Tuning a minibinder against a Knr4/Smi1-like protein

The target is a Knr4/Smi1-like domain-containing protein from Pseudomonadota: MAKEIASIIEEINRIDDPTGRKLTLPDDALIHKYESATGFQFSEDYKEFLKNVSNAFVGYLSPLILNEEMGGVYGELLTTIQQARSVGLPDNWLPICEDNGDYYCIAPDGLIRFWSHDGPSDESWPNLATWADEVWIQGK

The starting design is an 82-residue helical minibinder: SAEEEILAYRRDRIAYLLRKLRELVEKVEDQDKRREHMEVVERNQRAFDAGLNLEEAWEVIQELERYERMARRQVQREAAAR

The predicted pose of the binder on its target:
């Protein structure tokens, strides 16, 4: 069954761990700056994800963060793109989450695809909501 | 400052991961794997308690996330084998 981003945002907000201080979520202005700096046009689903839940403590992975003051800090989106390109990630794949030197990406065909520095992978998810449910929340 | 905010975030993320991984590792039935994973938890707990700079905190996060995945897969395999 196809997942909707709004439904997954509700689920993440419900299960988000309440401990600790989480980073401030990006607003539309910051997202626009990142679109300009990265050369990508972010999908509406990804913008909603970023604005509402990208800082959540769910599962074992952390989605990449948008923060202008974090130049050179691991886990920040622009810094991670530079690192990913240096190891061969295609220029038109947008990484959204790192997993130990591998990347989950929004691909040009609209799918979420896994890229591994260790070799080919055929893993894909039909949309961001499905990736968030199966990979981020459930750890599959 | 941005650096202080990021370090505070990373410390709180590490605390979360240590708690989650400890709970998960206690479910691992294989005695050797449980011991190995618990040592990772304890080693990183000690590093966390001693204080971490920004880069050290990121390295701890990466290690804890890797071991959480391994421990979760181990628990899943054990459950399927029952």
């Amino acid at each position: 069954m196809a997942k909707e981003i709004a439904s997954i945002i509700e689920e993440i907000n419900r299960i988000d761990d309440p401990t600790g201080r989480k980073l401030t979520l990006p607003d539309d202005a910051l997202i626009h700056k990142y679109e300009s700096a990265t050369g990508f046009q972010f999908s509406e689903d990804y913008k909603e994800f970023l604005k509402n839940v990208s800082n959540a403590f769910v599962g074992y992975l952390s989605p990449l963060i948008l923060n202008e003051e974090m130049g050179g800090v691991y886990g920040e989106l622009l810094t991670t793109i530079q690192q990913a390109r240096s190891v061969g990630l295609p220029d038109n794949w947008l990484p959204i989450c790192e997993d130990n030197g591998d990347y989950y990406c929004i691909a040009p065909d609209g799918l979420i695809r896994f890229w591994s520095h260790d070799g080919p992978s055929d893993e894909s998810w039909p949309n961001l909501a499905t990736w968030a449910d199966e990979v981020w929340i459930q750890g599959k | 400052s941005a650096e202080e905010e990021i370090l505070a975030y990373r410390r709180d993320r590490i605390a979360y991961l240590l708690r989650k991984l400890r709970e998960l590792v206690e479910k691992v039935e294989d005695q050797d794997k449980r011991r190995e994973h618990m040592e990772v938890v304890e080693r990183n707990q000690r590093a966390f308690d001693a204080g971490l700079n920004l880069e050290e905190a990121w390295e701890v996060i990466q290690e804890l996330e890797r071991y959480e995945r391994m421990a979760r897969r181990q628990v899943q395999r054990e459950a399927a084998a029952r």

The site is made mostly of loops. The binder's first helix runs past the target's Asp17, Arg21, Leu23 and Phe57 and also reaches Met70 and Val73. Its third helix meets the target's Tyr60, Tyr74, Asp99 and Asn100. All the structures and binding effects here are computed rather than measured, so they may be mistaken.

Each variant is built on the working design, the best one so far, and compared with it. Edits always name binder residues.

1. Arg10Leu + Arg13Gln replaces two arginines on helix 1. Arg10 hydrogen-bonds to the backbone of target Tyr74, while Arg13 rests on target Phe57 and bonds to Ser62 and the backbone of Tyr60 and Leu61. The pair probably leaves the binder holding less tightly, according to the prediction, and is dropped. Leu10 finds no stable partner, and Gln13 keeps only Phe57 and Ser62. The lost backbone bonds may be the cost.

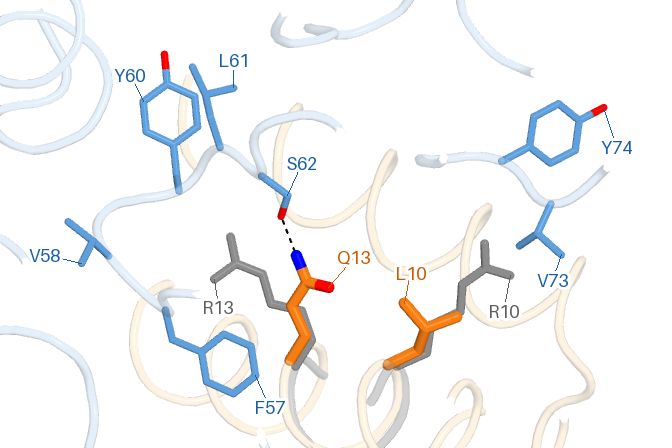
Arg10Leu + Arg13Gln, with old side chains in gray, new ones in orange, and target residues including Phe57, Ser62 and Tyr74 in blue. Here and below, any dashes link polar atoms that lie close in one sampled model; the discussion ignores those that don't recur across predictions.

2. Tyr9Val + Arg13Lys changes the same Arg13, along with a helix 1 tyrosine lying against target Leu23 and Phe57. With this variant, predicted affinity increases greatly, and it becomes the working design. Val9 nestles against target Arg21, Lys22 and Leu23, Lys13 stays on Phe57, and binder Glu65 and Arg69 gain hydrogen bonds. Smaller side chains may let both helices settle better, though neither edit can be credited alone.

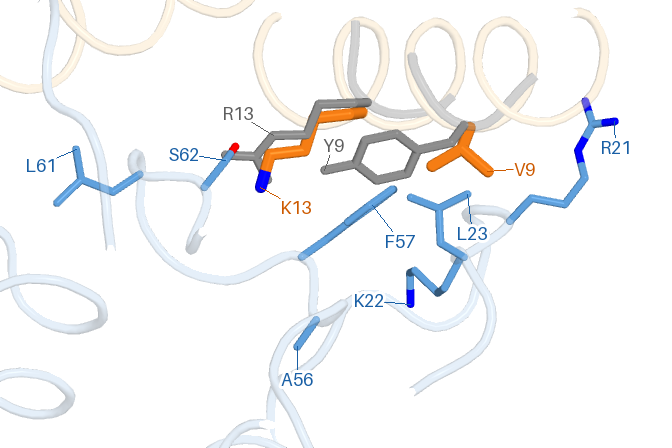
Tyr9Val + Arg13Lys beside target Arg21, Lys22, Leu23 and Phe57.

3. Ile6Met + Lys13Ile alters helix 1 residues touching target Met70 and Phe57, respectively. In terms of predicted binding, this is a large step backward. Met6 adds target Val73 and Ile13 still meets Phe57, but binder Glu65 loses its hydrogen bonding to target Ser62. A stiff, branched side chain at 13 might disturb that neighboring polar contact.

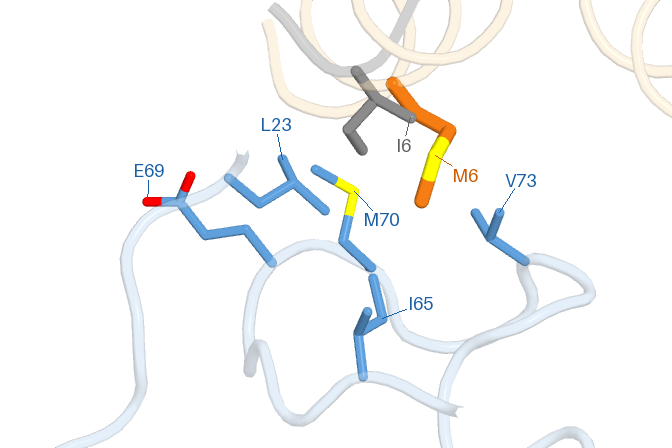
Ile6Met near target Glu69, Met70 and Val73.

4. Leu17Phe + Ile61Val changes a helix 1 residue that grazes target Gly59 and Tyr60 and a helix 3 residue that grazes Ser62. Here the edits keep modelled binding about steady, and the working design stands. Phe17 lies against target Tyr60 and Leu61, while Val61 remains peripheral. Binder Arg69 loses touch with target Tyr60 and Tyr104, so gains and losses may cancel.

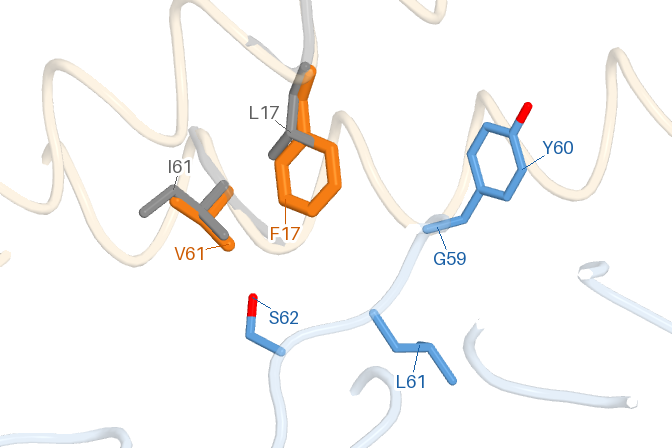
Leu17Phe + Ile61Val along the target loop from Gly59 to Ser62.

5. Asp12Tyr + Lys13Leu removes two charges from helix 1. Asp12 touches target Gly20 and Phe57 and holds Arg21 by a salt bridge and a backbone hydrogen bond, while Lys13 rests on Phe57. The binder is predicted to hold far less tightly. Its placement on the target is too uncertain to read contacts from, although losing the grip on Arg21 is a plausible cause.

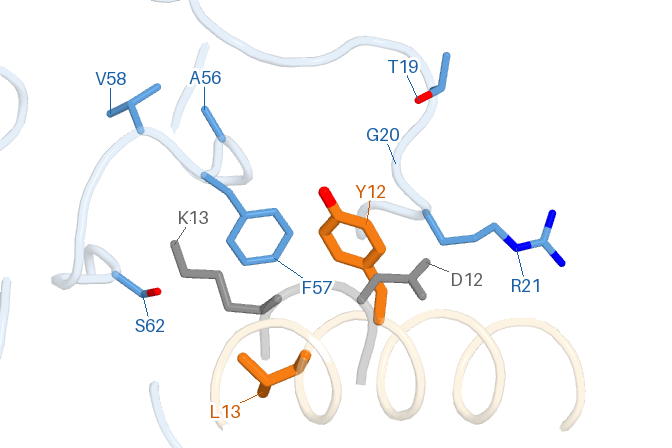
Asp12Tyr + Lys13Leu with target Gly20, Arg21 and Phe57.

6. Trp58Ala + Gln62Asp edits helix 3, where Trp58 covers target Tyr74 and Gly75 and the backbone of Gln62 bonds to target Asn100. Computed affinity decreases relative to the working design. Both new residues touch Tyr74, and Asp62 hydrogen-bonds to it, but the new acid also sits near target Glu98. Charge repulsion, the lost ring surface or both could be responsible.

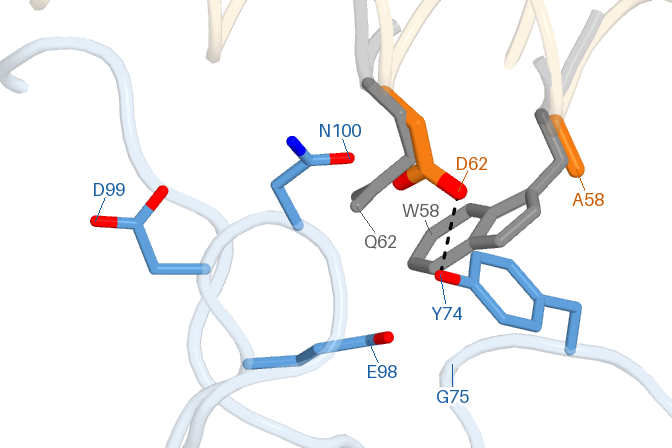
Trp58Ala + Gln62Asp near target Tyr74, Gly75, Glu98 and Asn100.

7. Arg10Phe + Glu65Thr replaces the arginine bonded to the backbone of target Tyr74, plus a helix 3 glutamate that lies on target Tyr60 and Leu61 and bonds to Ser62. For predicted binding, this is an improvement, and both edits carry forward. Phe10 meets target Met70 and Val73, a greasy patch that should suit an aromatic ring. Thr65 touches Tyr60 and bonds to its backbone. Either edit could supply the gain.

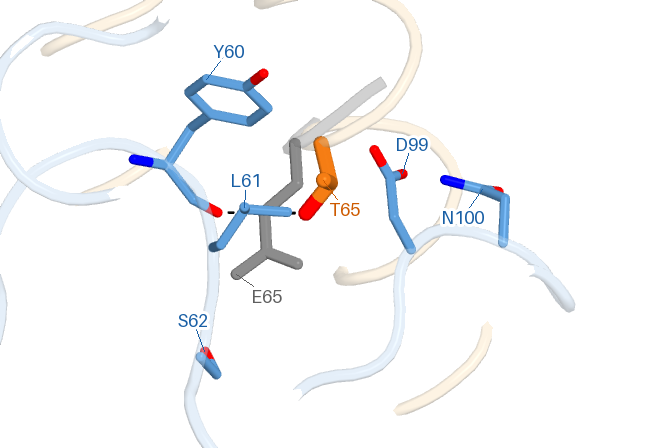
Glu65Thr beside target Tyr60, Leu61 and Ser62.

8. Lys20Ser + Glu68Gly shortens a helix 1 lysine with no lasting target contact and a helix 3 glutamate that leans on target Tyr60. Here the pair raises predicted binding and joins the working design. Gly68 only brushes Tyr60, but Ser20 now touches it and bonds to it through the binder's backbone, and binder Leu24 closes in too. The likely reading is that the tyrosine gains room between the helices.

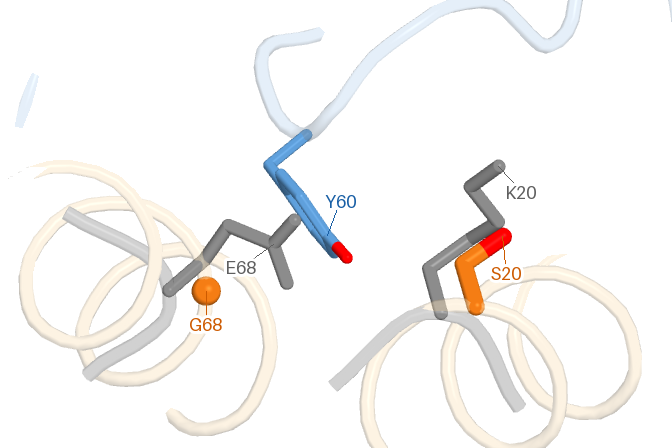
Lys20Ser + Glu68Gly around target Tyr60.

9. Lys13Val + Arg69Trp changes both contact helices. Lys13 touches target Phe57 and bonds to Ser62. Arg69 lies on target Tyr60 and Leu61, forms a salt bridge with Asp99 and bonds to Tyr104. The expected result is a much looser hold on the target. No reliable arrangement of the complex emerges, so the cause is unclear, though tryptophan cannot replace the salt bridge.

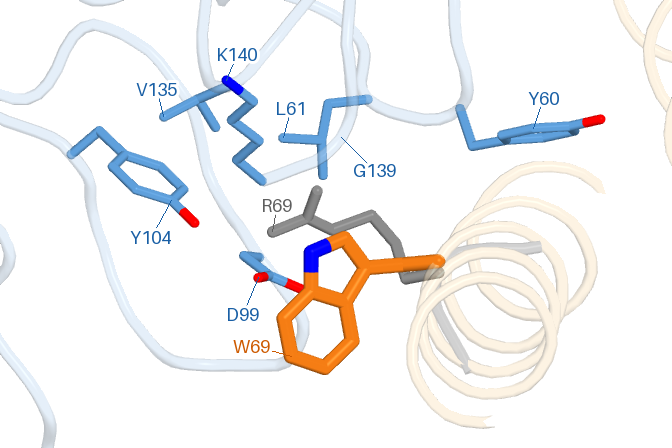
Arg69Trp among target Tyr60, Leu61, Asp99 and Tyr104.

10. Leu17Val + Gly68Leu alters two neighbors of target Tyr60, which Leu17 now presses against and Gly68 only skims. Predicted affinity falls far below that of the working design. Leu68 reaches the tyrosine, but Val17 does not, and binder Ser20 and Leu24 lose it as well. Bulk at 68 may push the ring away from helix 1, while a shorter residue at 17 offers less support.

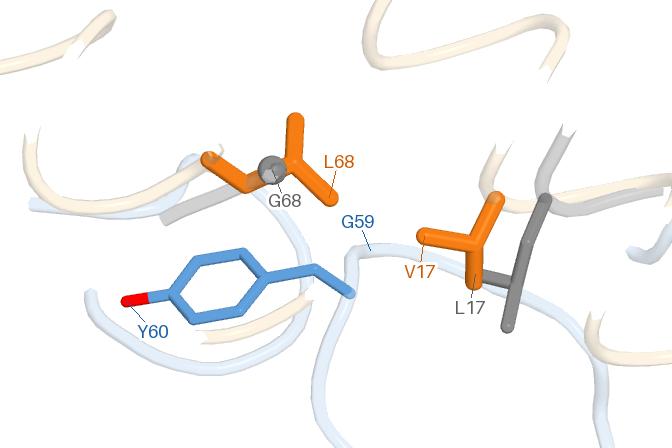
Leu17Val + Gly68Leu beside target Gly59 and Tyr60.

11. Lys13Asp + Gly68Tyr reverses the charge beside target Phe57 and Ser62 and enlarges the glycine beside Tyr60. In modelled binding, this is a major setback. Asp13 keeps the lysine's partners and Tyr68 contacts Tyr60, but binder Ser20 and Leu24 again lose that ring. The repeat suggests crowding, although the charge reversal may contribute.

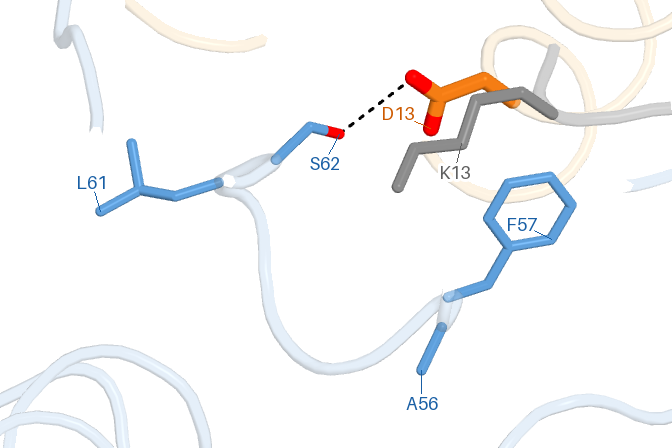
Lys13Asp near target Phe57 and Ser62.

12. Trp58Val + Thr65Glu trims the tryptophan over target Tyr74 and Gly75 and restores glutamate where Thr65 touches target Leu61 and bonds to the Tyr60 backbone. Here the edits raise computed binding, and both are kept. Val58 retains Tyr74, which binder Gln62 now touches too. Glu65 stretches across Tyr60 and Leu61 to bond with Ser62, and binder Ser20 and Arg69 gain hydrogen bonds to Tyr60. A better fit around this loop may explain the gain.

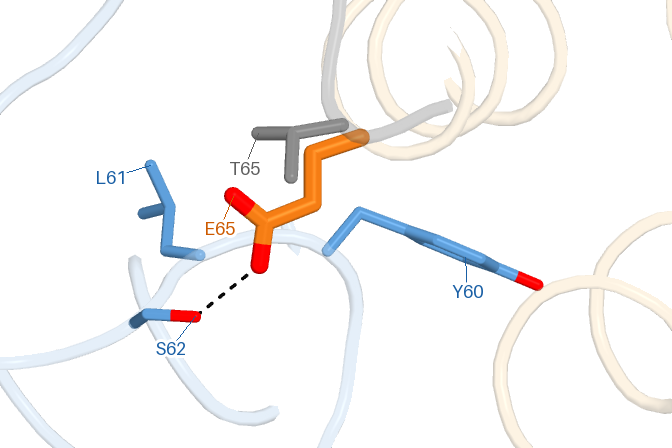
Thr65Glu alongside target Tyr60, Leu61 and Ser62.

13. Ala8Lys + Gly68Tyr enlarges a helix 1 alanine touching target Arg21 and the glycine bordering target Tyr60. The pair probably loosens binding, going by the prediction. Lys8 puts a positive charge next to Arg21, and Tyr68 meets Tyr60 while binder Ser20 loses its hydrogen bonds to that residue. Repulsion and crowding are both plausible.

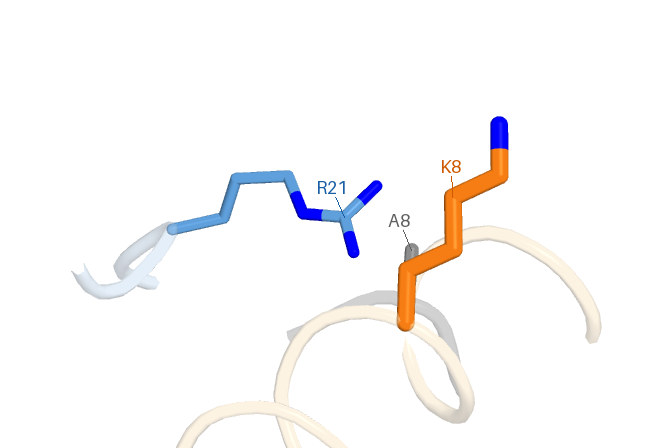
Ala8Lys next to target Arg21.

14. Ala8Glu + Glu36Arg changes the same alanine by target Arg21, plus a helix 2 residue with no regular target partner. Predicted affinity roughly matches the working design, which stays as it is. Neither new side chain engages the target steadily, and binder Phe10 slips off target Met70 at no evident cost.

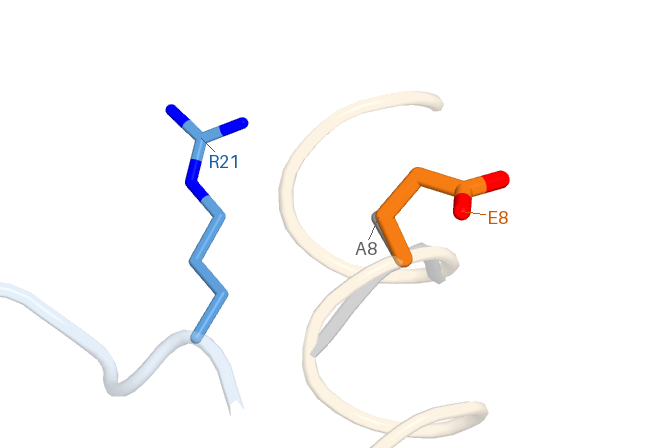
Ala8Glu with target Arg21.

15. Lys13Arg + Glu65Gln swaps two residues that bond to target Ser62, the first also touching Phe57 and the second Tyr60 and Leu61. In terms of expected binding, this is neither a clear gain nor a loss, and it is not adopted. Those contacts all persist, and Arg13 adds a bond to the backbone of target Ala56. Reach and hydrogen bonding seem to matter more than charge at 65.

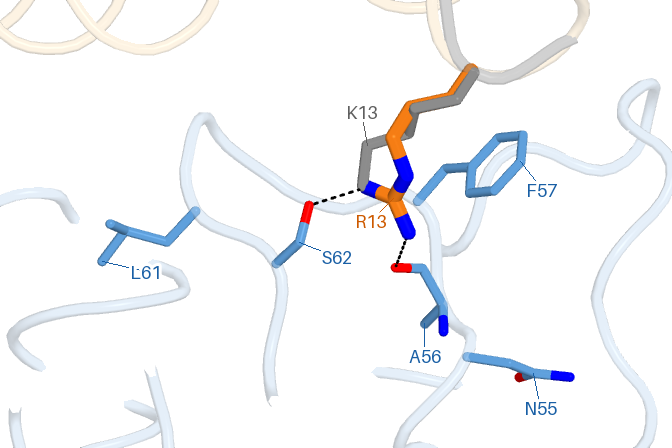
Lys13Arg near target Ala56, Phe57 and Ser62.

16. Ala8Tyr + Lys13Leu replaces the alanine on target Arg21 and the lysine on target Phe57 and Ser62. Here predicted binding holds about steady, and neither edit is kept. Tyr8 hardly reaches Arg21, while Leu13 keeps Phe57 without the Ser62 bond. A positive charge at 13 therefore looks dispensable in this design, which cautions against blaming leucine alone for variant 5.

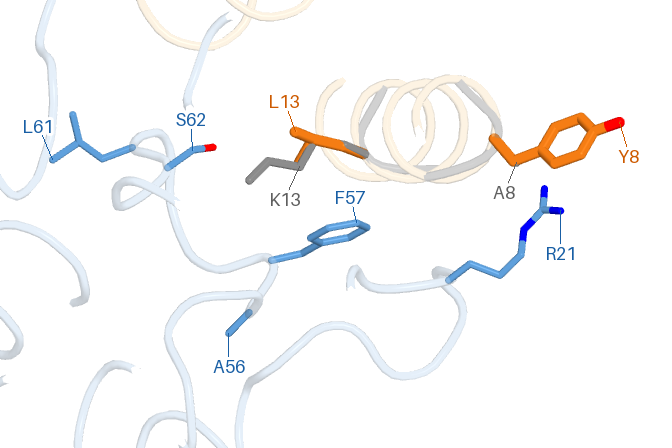
Ala8Tyr + Lys13Leu with target Arg21, Phe57 and Ser62.

17. Val9Asn + Arg72Val edits the valine against target Arg21, Lys22 and Leu23, plus a helix 3 arginine that touches target Tyr60, Gln138 and Gly139 and bonds to the backbone of Ile137 and Gln138. The binder is predicted to hold about as tightly, so the working design remains. Asn9 keeps Leu23 and bonds to the Arg21 backbone, and Val72 keeps Tyr60 and Gly139. The arginine's bonds may be worth little, or the new contacts may offset their loss.

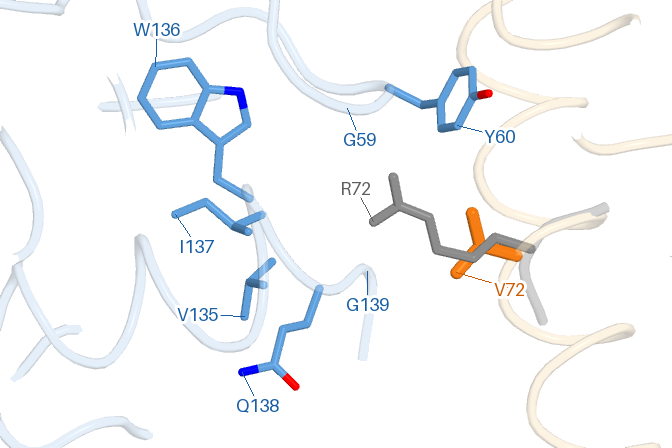
Arg72Val near target Tyr60, Ile137, Gln138 and Gly139.

18. Ala8Glu + Val58Trp changes the alanine touching target Arg21 and the valine touching target Tyr74. Computed affinity is about level with the working design, and the edits are set aside. This time Glu8 forms a salt bridge with Arg21, and Trp58 regains target Gly75 while binder Gln62 loses Tyr74. A salt bridge near an interface's edge often adds little, since water competes for both charges.

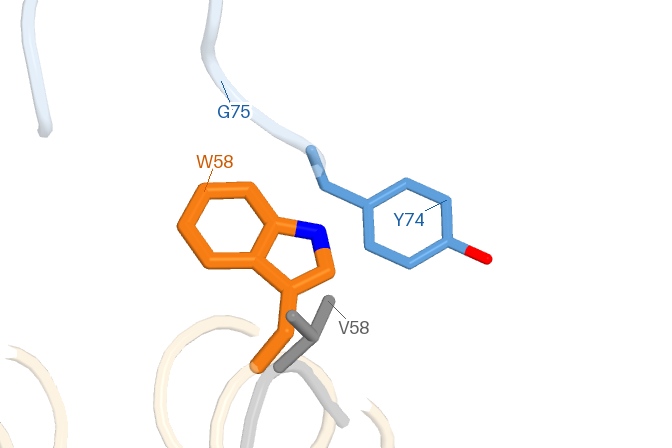
Val58Trp beside target Tyr74 and Gly75.

The best design overall is variant 12, which is predicted to bind far better than the start. It carries Tyr9Val + Arg10Phe + Arg13Lys + Lys20Ser + Trp58Val + Glu68Gly, with position 65 back at its original glutamate.

Its sequence is: SAEEEILAVFRDKIAYLLRSLRELVEKVEDQDKRREHMEVVERNQRAFDAGLNLEEAVEVIQELERYGRMARRQVQREAAAR

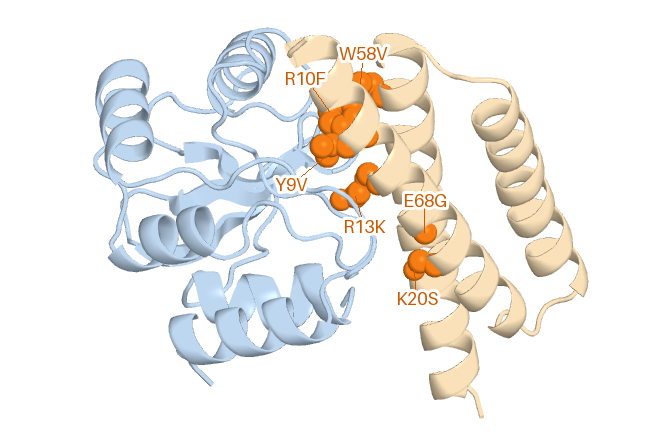
The whole final complex, with the target in pale blue, the binder in pale orange and side chains that differ from the start as orange spheres.

What does this target want from a binder? Because the edits come in pairs, preferences at single positions are inferences, but the predictions most consistently favor making room for target Tyr60. That means small residues at binder positions 20 and 68, with Leu17 and Leu24 lining the space. They also favor a long polar side chain at 65, glutamate or glutamine, that reaches target Ser62. Binder Arg69, paired with target Asp99, is present in every favored design.

Along helix 1, the predictions favor a compact residue at 9, phenylalanine at 10 against target Met70 and Val73, and keeping Asp12 by target Arg21. Position 13 accepts lysine, arginine or leucine against target Phe57. Binder Tyr16 and Arg19 contact target Asp17 but are never varied, while positions 58 and 72 appear to tolerate both large and small side chains.

The predictions argue chiefly against bulk at 68, which touches target Tyr60 but costs helix 1 some of its contacts with that residue. They also disfavor variants with isoleucine, valine or aspartate at 13, with aromatic rings replacing the charges at 12 or 69, or with a like charge placed beside target Arg21 or Glu98.